The starting design is a 124-residue nanobody, modelled against a bacterial ASCH domain-containing protein. The structures and the direction of every change in binding are computational predictions, and no measurement has confirmed them.

Target sequence: MKKYPAISIVSPNGENIARGIKTIEVRSWKPTIDLNTDLVIVENEIFLRGLGQTDPNARAVAIVKIRNIREFTEDDIQAACASYWQEGYYSWELYDIRPLSTKPKVMAKRGIYEVSI

Starting nanobody: QVKLEESGGGLVQAGGSLRLSCAASERIFSKYNMAWFRQAPGAEREFVAVILRSGGRTYYADSVKGRFTISRDNAKVTVYLQMNNLKREDTAVYFCAVLRGPPDSDYGGAAEYWGQGTQVTVSS

Folding the sequences together gives this model.
Amino acid sequence: MKKYPAISIVSPNGENIARGIKTIEVRSWKPTIDLNTDLVIVENEIFLRGLGQTDPNARAVAIVKIRNIREFTEDDIQAACASYWQEGYYSWELYDIRPLSTKPKVMAKRGIYEVSI
Amino acid sequence: QVKLEESGGGLVQAGGSLRLSCAASERIFSKYNMAWFRQAPGAEREFVAVILRSGGRTYYADSVKGRFTISRDNAKVTVYLQMNNLKREDTAVYFCAVLRGPPDSDYGGAAEYWGQGTQVTVSS
Repeated sequence: MKKYPAISIVSPNGENIARGIKTIEVRSWKPTIDLNTDLVIVENEIFLRGLGQTDPNARAVAIVKIRNIREFTEDDIQAACASYWQEGYYSWELYDIRPLSTKPKVMAKRGIYEVSI
Repeated sequence: QVKLEESGGGLVQAGGSLRLSCAASERIFSKYNMAWFRQAPGAEREFVAVILRSGGRTYYADSVKGRFTISRDNAKVTVYLQMNNLKREDTAVYFCAVLRGPPDSDYGGAAEYWGQGTQVTVSS
């Protein structure tokens, strides 16, 4: 088993990343990991509202890399699989998308955390 | 403790109009974007429209663009969905919702809180 940084994304947007439909992740913060580093996408069913909340039934669905981090713009709505644009967010451009067919079970957490898969 | 109360649903003939209302609170209007979603039988809940808390900027799903208009009345603390030229595929339960930001924002979800829903049925 290998250790990776991971982020959680509520269904169906993890699947959308794995299928290559969603190539931009949108957050109000910049990731603390280096660009071009492997990042596991964890898909969970409920969004985690509070600090310390977890979802033990989430699945790792893809490994990706972040190419670039820039300001989120209205032109990004489709690639982000978003419904609208709002100021104050960053677009994380994703590439080297590798679906995980086994979808190993992991514990989903907020922010960037570590998983072993 | 977020209270969203939808009204204005009902049965309407195709080509007709309905106006939905969602009563909220002053605290909701200052903190959240206000939105409408809908869910047809056997389908996933889908985005319909949003009006942003600042500036009143609006966005629509492609399926309703040009037919539906979202608006709000700050004095009445109410958001509206004007639905014109209704079609059978608009038949659904319509939900008022509140959003902190775009669906792919910090929480990975679209809505923070939901109303109870109001049924809209469009007949031939």

Residues are numbered sequentially along each chain, without an antibody numbering scheme. The nanobody gathers around the target's Y84, which meets N33 of CDR1, V50, L52 and Y59 of CDR2, and L99, G101, P102 and P103 of CDR3. The binder's R57 and Y59 both reach the target's E74 and W85, and its framework F47 rests on the target's S83. Further along CDR3, D104 forms a salt bridge with the target's K22, and E112 forms one with the target's R49. Each trial makes substitutions in the binder and is compared with the parent sequence, the best design up to that point.

What does G108→Q do in CDR3? The variant ranks lower and is not kept. G108 only grazes the target's V10, and with glutamine the nanobody has no reliable pose. A side chain may be hard to accommodate in the loop as it stands, though that faint contact says little about the cause.

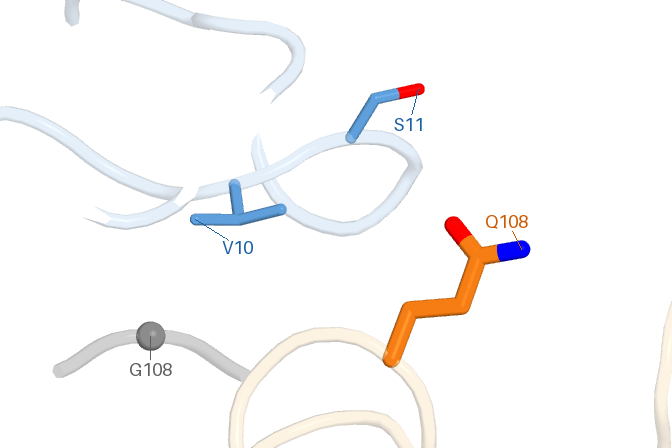
G108→Q, laid onto the parent's pose near target V10 and S11, with the old side chain in gray, the new one in orange and target residues in blue. Each close-up shows one of several predicted models, with close polar atoms joined by dashes; the text follows the consensus of the predictions, so the two can differ.

How does P102→T, also in CDR3, compare? It is expected to be a stronger binder and becomes the parent sequence. Proline lies against the target's Y84, Q86 and Y89, whereas threonine keeps only Y89, and the binder's G101 loses its backbone hydrogen bond to Y84. In exchange, the binder's L52 packs against Q86 and its E112 against R49. Releasing the proline ring may let the surrounding residues settle better, since position 102 itself gains nothing.

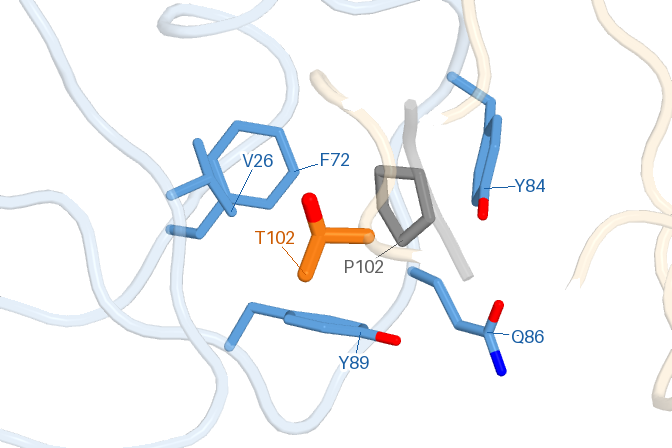
P102→T among target Y84, Q86 and Y89.

What happens with D104→Y? The predicted effect is strongly negative. In the parent sequence, this CDR3 aspartate pairs with the target's K22, hydrogen-bonds to the backbone of V26 and fits against V26 and A82, despite the like charge of E25 nearby. Its own backbone bonds to the target's N13. With tyrosine, no dependable pose emerges, plausibly because a large neutral ring cannot replace a small charged group in so close a fit.

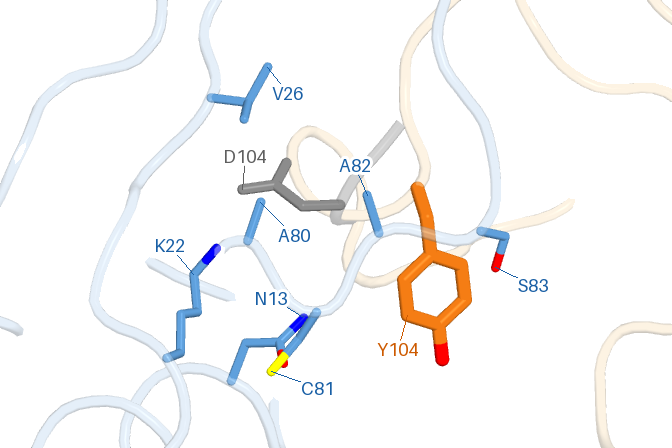
D104→Y with target N13, K22, V26 and A82.

How does the CDR3 combination D104→E + D106→E + A110→L fare? It ranks far lower. The parent sequence uses D104 at the target's K22 and V26, D106 for a hydrogen bond to Y84, and the backbone of A110 for one to R49. The variant cannot be placed with confidence. Both glutamates preserve charge while adding length, so charge alone appears insufficient, but the leucine could also be responsible.

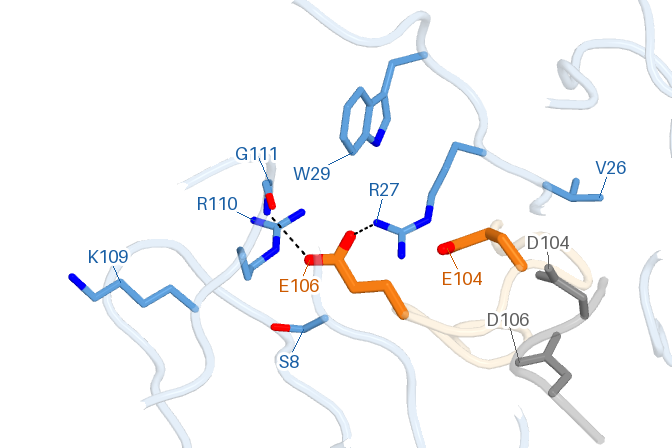
D104→E and D106→E with target V26, R27, W29 and R110.

What follows from L52→G + D104→N + D106→F? The variant is expected to be a much weaker binder, and its pose shifts. In CDR2, glycine gives up leucine's packing on the target's Y84 and Q86 and merely brushes E87. Asparagine, lacking the charge for a salt bridge, only skims the site around K22 and V26, while phenylalanine finds no steady partner.

The binder's framework F37 and F47 now lean on the target's Y84, and its N33 bonds to the backbone of E87. However, the binder's F47 leaves S83, V50 leaves Y84, and Y59 loses its bond to E74. The new contacts apparently fail to compensate, and no single substitution can be blamed.

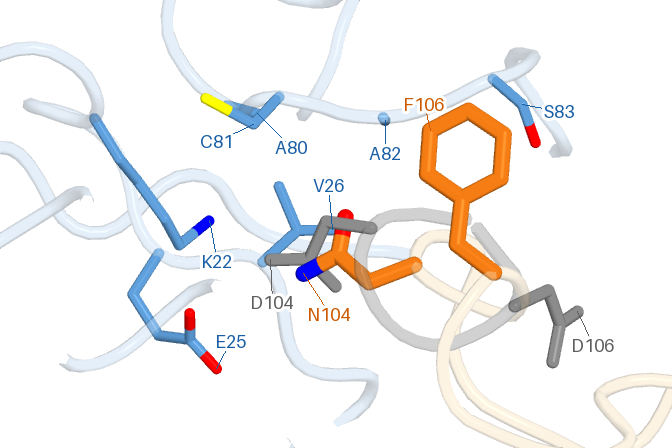
D104→N and D106→F with target K22, E25, V26 and A82.

What is the effect of R57→D + Y59→Q + Y107→D? It is predicted to be strongly negative. In CDR2, R57 rests on the target's W85, while Y59 lies across E74, I77, Y84 and W85 and hydrogen-bonds to E74 and the W85 backbone. Y107 in CDR3 has only glancing contact with the target's C81 and S83. No convincing pose remains. Losing the ring at 59 and bringing an acid near the target's E74 are both plausible causes, which this trial cannot separate.

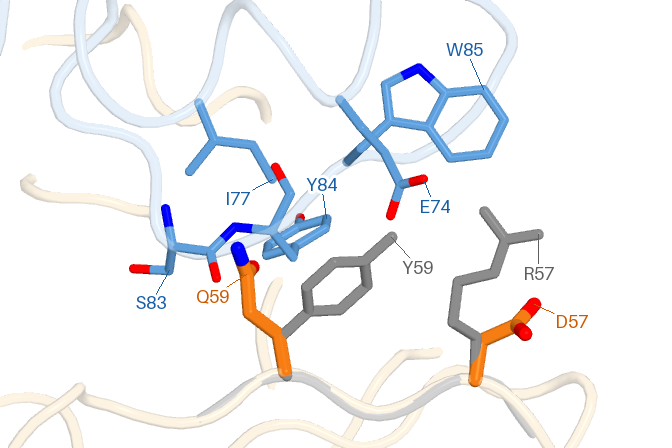
Y59→Q and R57→D, laid onto the parent's pose by target E74, I77, Y84 and W85.

Where does D104→R stand? It ranks far lower, with no trustworthy pose. Arginine might in principle pair with the target's E25, but it would face K22 with a like charge and is much longer than the aspartate tucked against V26 and A82. Together with the tyrosine result, this suggests a site suited to a short acid.

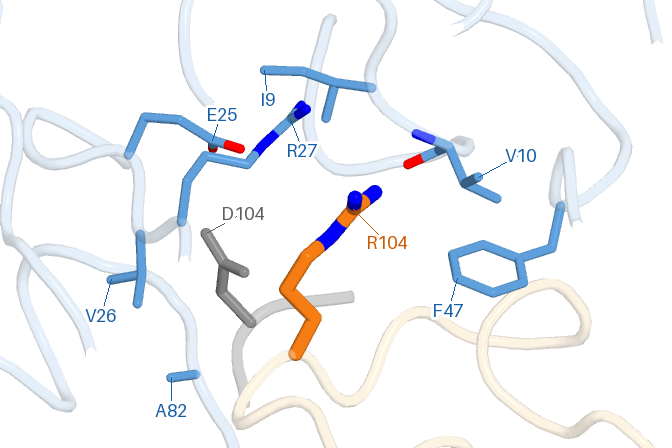
D104→R with target E25, V26, R27 and A82.

What does T102→V bring? The variant is expected to be a much weaker binder. Threonine packs against the target's Y89, and valine, nearly the same shape with a methyl in place of the hydroxyl, leaves the pose uncertain. The contacts do not explain this. A hydroxyl cannot be strictly required, because proline also supports a bound pose.

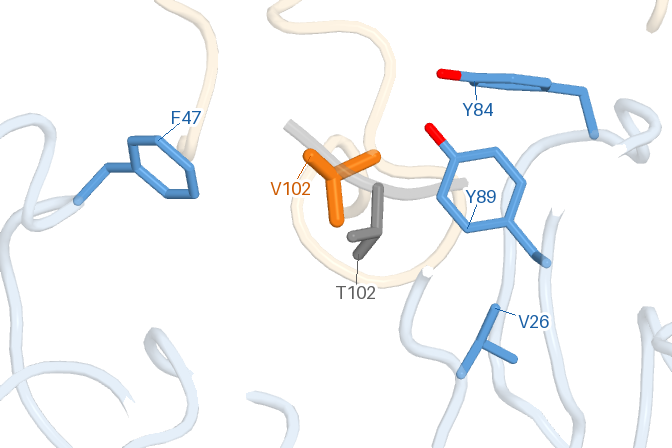
T102→V near target V26, Y84 and Y89.

How does Y59→T turn out? The predicted effect is negative and large, and the binder's placement becomes unreliable. Threonine retains a hydroxyl, but it is probably too short to reach the target's E74 or to cover I77, Y84 and W85 as the tyrosine ring does.

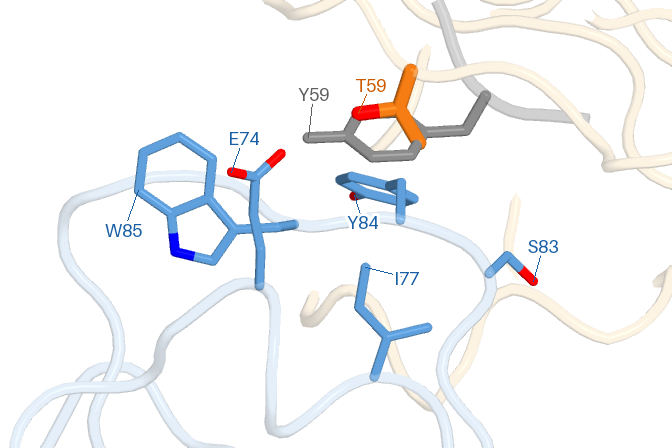
Y59→T facing target E74, I77, Y84 and W85.

And Y59→K? This variant also ranks far lower and has no well-defined pose. Lysine has reach, and its charge could complement the target's E74. A flexible chain offers no flat face for I77, Y84 and W85, however, so both single substitutions point to the ring as the important feature.

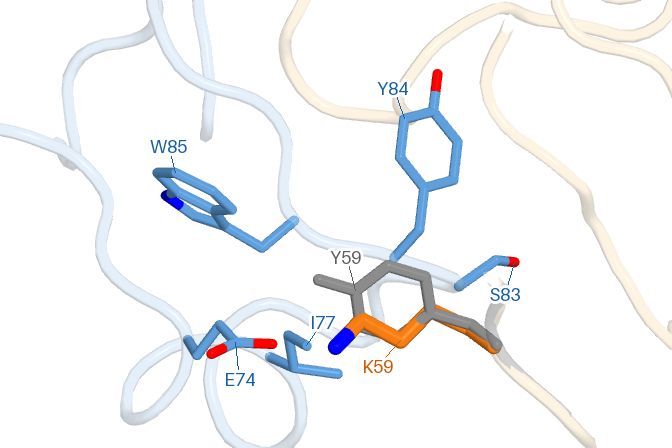
Y59→K, laid onto the parent's pose beside target E74, I77, Y84 and W85.

What comes of R53→N in CDR2? The variant ranks higher and is carried forward as the parent sequence. Arginine has no steady target contact, whereas asparagine hydrogen-bonds to the target's Q86. A short amide seems well matched to this polar neighbor, and the gain comes even though the binder's Y59 stops packing against W85.

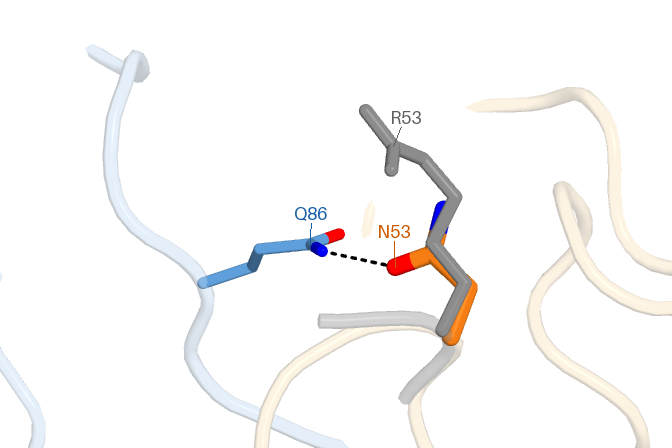
R53→N next to target Q86.

How does G101→E + P103→V + D104→N perform? It is expected to be a much weaker binder, and the model settles on no firm pose. G101 sits lightly against the target's F47, R49, Y84 and Y89. P103 nestles among V26, F72, Y84 and Y89 and makes a backbone-to-backbone hydrogen bond with S83, while D104 holds K22. Added bulk, a lost proline ring and a lost charge could each disturb this stretch of CDR3.

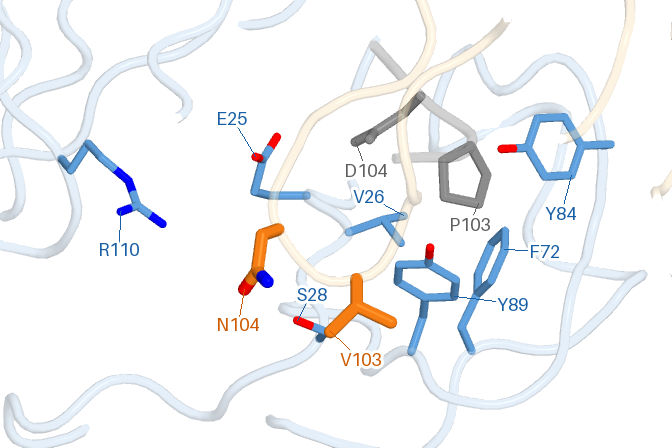
D104→N and P103→V, laid onto the parent's pose near target V26, F72, Y84 and Y89.

What difference does Y59→F make? The predicted effect is about neutral, so the parent sequence stays. Phenylalanine cannot hydrogen-bond to the target's E74, but it keeps I77 and Y84 and packs against W85, which the binder's R57 lets go. Set beside threonine and lysine, this suggests that the ring matters much more than the hydroxyl.

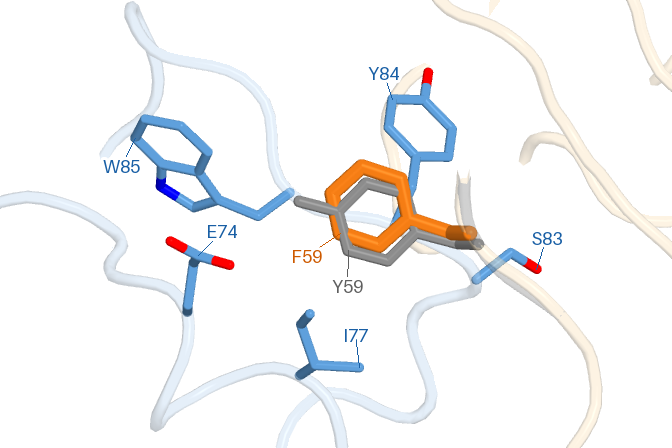
Y59→F with target E74, I77, Y84 and W85.

What about L99→Q, near the start of CDR3? It ranks far lower. Leucine makes only slight contact with the target's Y84 in this parent sequence, yet glutamine leaves no credible pose. So small a contact hardly explains the loss. Leucine may help support the loop or keep the surroundings of Y84 nonpolar.

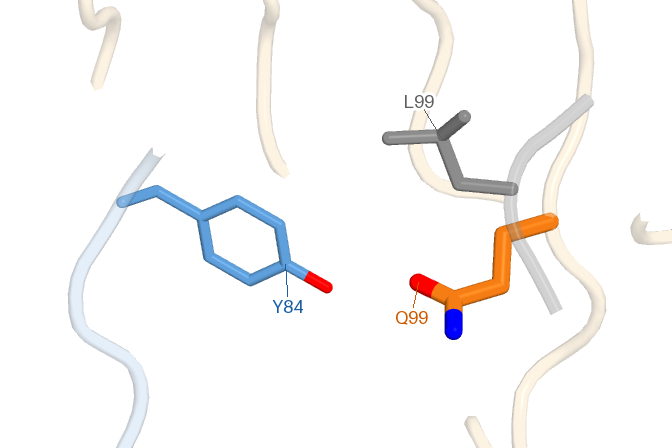
L99→Q, laid onto the parent's pose at target Y84.

How does E112→D compare with the parent sequence? It ranks about the same and is not adopted. Aspartate keeps both the packing and the salt bridge with the target's R49, and the binder's Y59 gains a hydrogen bond to the W85 backbone. The long, flexible arginine can presumably meet either acid.

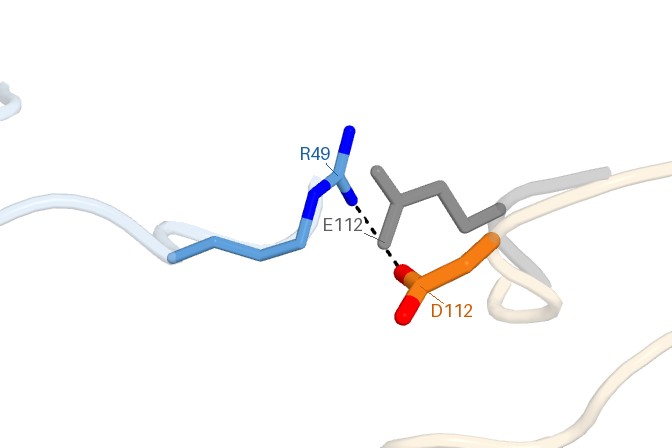
E112→D beside target R49.

What results from T102→P + D106→P + G108→Q? The predicted effect is positive, and this becomes the parent sequence. Proline at 102 keeps the contact with the target's Y89. Position 106 trades its hydrogen bond to Y84 for packing against V10, S11 and P12, and Q108, where glycine had no steady contact, lies on V10 and bonds to the S11 backbone. The binder's R57 also gains a salt bridge with E87 and its A111 a backbone hydrogen bond to R49, while E112 loses its packing on R49.

G108→Q alone ranked lower in the starting design, and T102→P reverses an earlier gain, so context matters. P106 may shape the loop so that glutamine can reach the target, but the credit belongs to the combination.

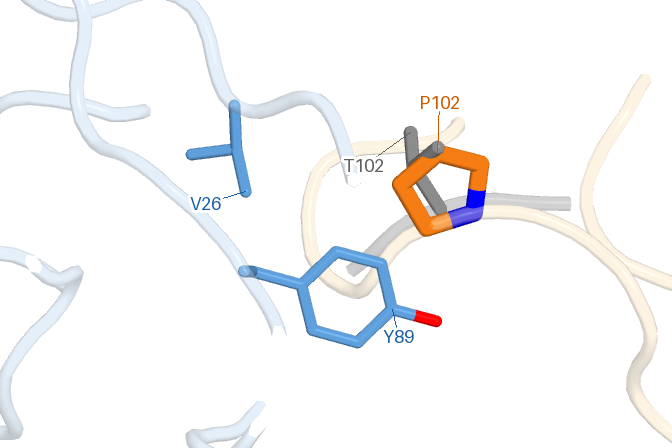
T102→P near target V26 and Y89.

What does F29→I + S30→T + Y59→F produce? The variant is expected to be a much weaker binder, without a reliable pose. Neither F29 nor S30 in CDR1 has a steady target contact, while Y59 bonds to the target's E74 and covers I77, Y84 and W85. Since Y59→F alone was neutral in an earlier parent sequence, the CDR1 substitutions may be disturbing the nanobody's own structure, though the hydroxyl could also matter more now.

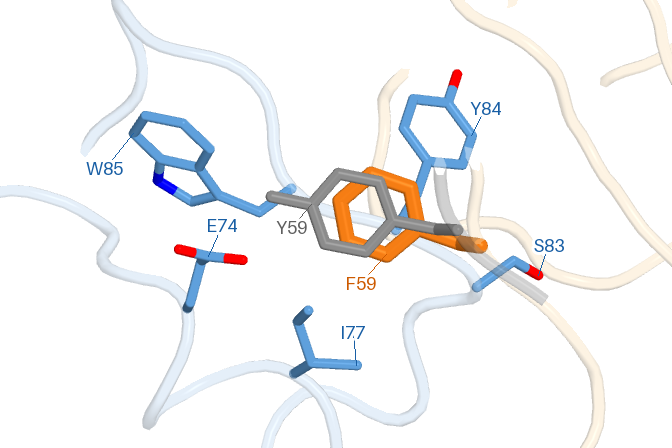
Y59→F with target E74, I77, S83, Y84 and W85.

How does P102→I fare? It ranks far lower. Proline packs against the target's Y89, and with isoleucine the pose is again in doubt. As with valine, a branched, wholly nonpolar side chain seems to suit this turn poorly, although the contacts do not reveal why.

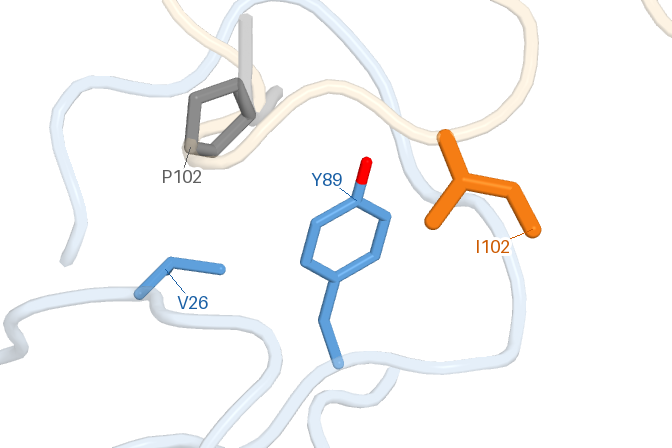
P102→I, laid onto the parent's pose by target V26 and Y89.

The best design overall comes from T102→P + D106→P + G108→Q. With position 102 back to proline, it differs from the start by R53→N + D106→P + G108→Q. It ranks far higher than the starting design, and its interface is predicted with confidence.

Final nanobody: QVKLEESGGGLVQAGGSLRLSCAASERIFSKYNMAWFRQAPGAEREFVAVILNSGGRTYYADSVKGRFTISRDNAKVTVYLQMNNLKREDTAVYFCAVLRGPPDSPYQGAAEYWGQGTQVTVSS

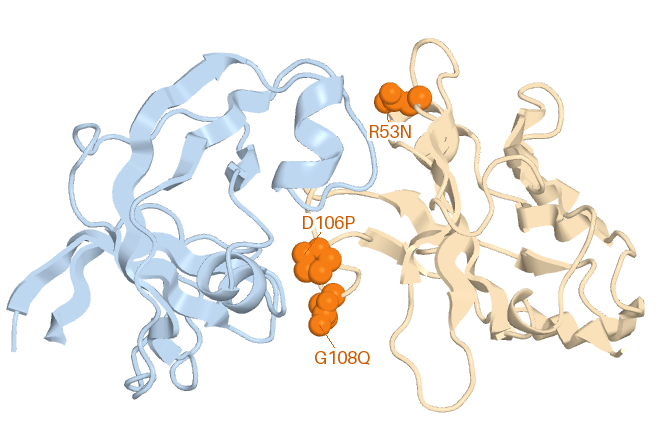
The final complex, with the target in pale blue, the binder in pale orange and the side chains that differ from the start as orange spheres.

The predictions favor a binder that surrounds the target's Y84 with nonpolar side chains, here V50, L52, L99 and P103, and lays an aromatic ring at position 59 across I77, Y84 and W85. In CDR3 they favor proline or threonine at 102 against the target's Y89, aspartate at 104 for K22 and the V26 backbone, and either acid at 112 for R49. P106 and Q108 together extend the interface to the target's V10, S11 and P12, and R57 supplies a positive charge for E87. Asparagine is preferred to arginine at 53, although its bond to the target's Q86 is not seen in the final model.

The predictions disfavor threonine or lysine at 59, glutamine at 99, valine or isoleucine at 102, and bulky or positive side chains at 104. They also suggest caution with glutamine at 108 on its own, and with residues that hardly touch the target but may hold the binding loops in shape.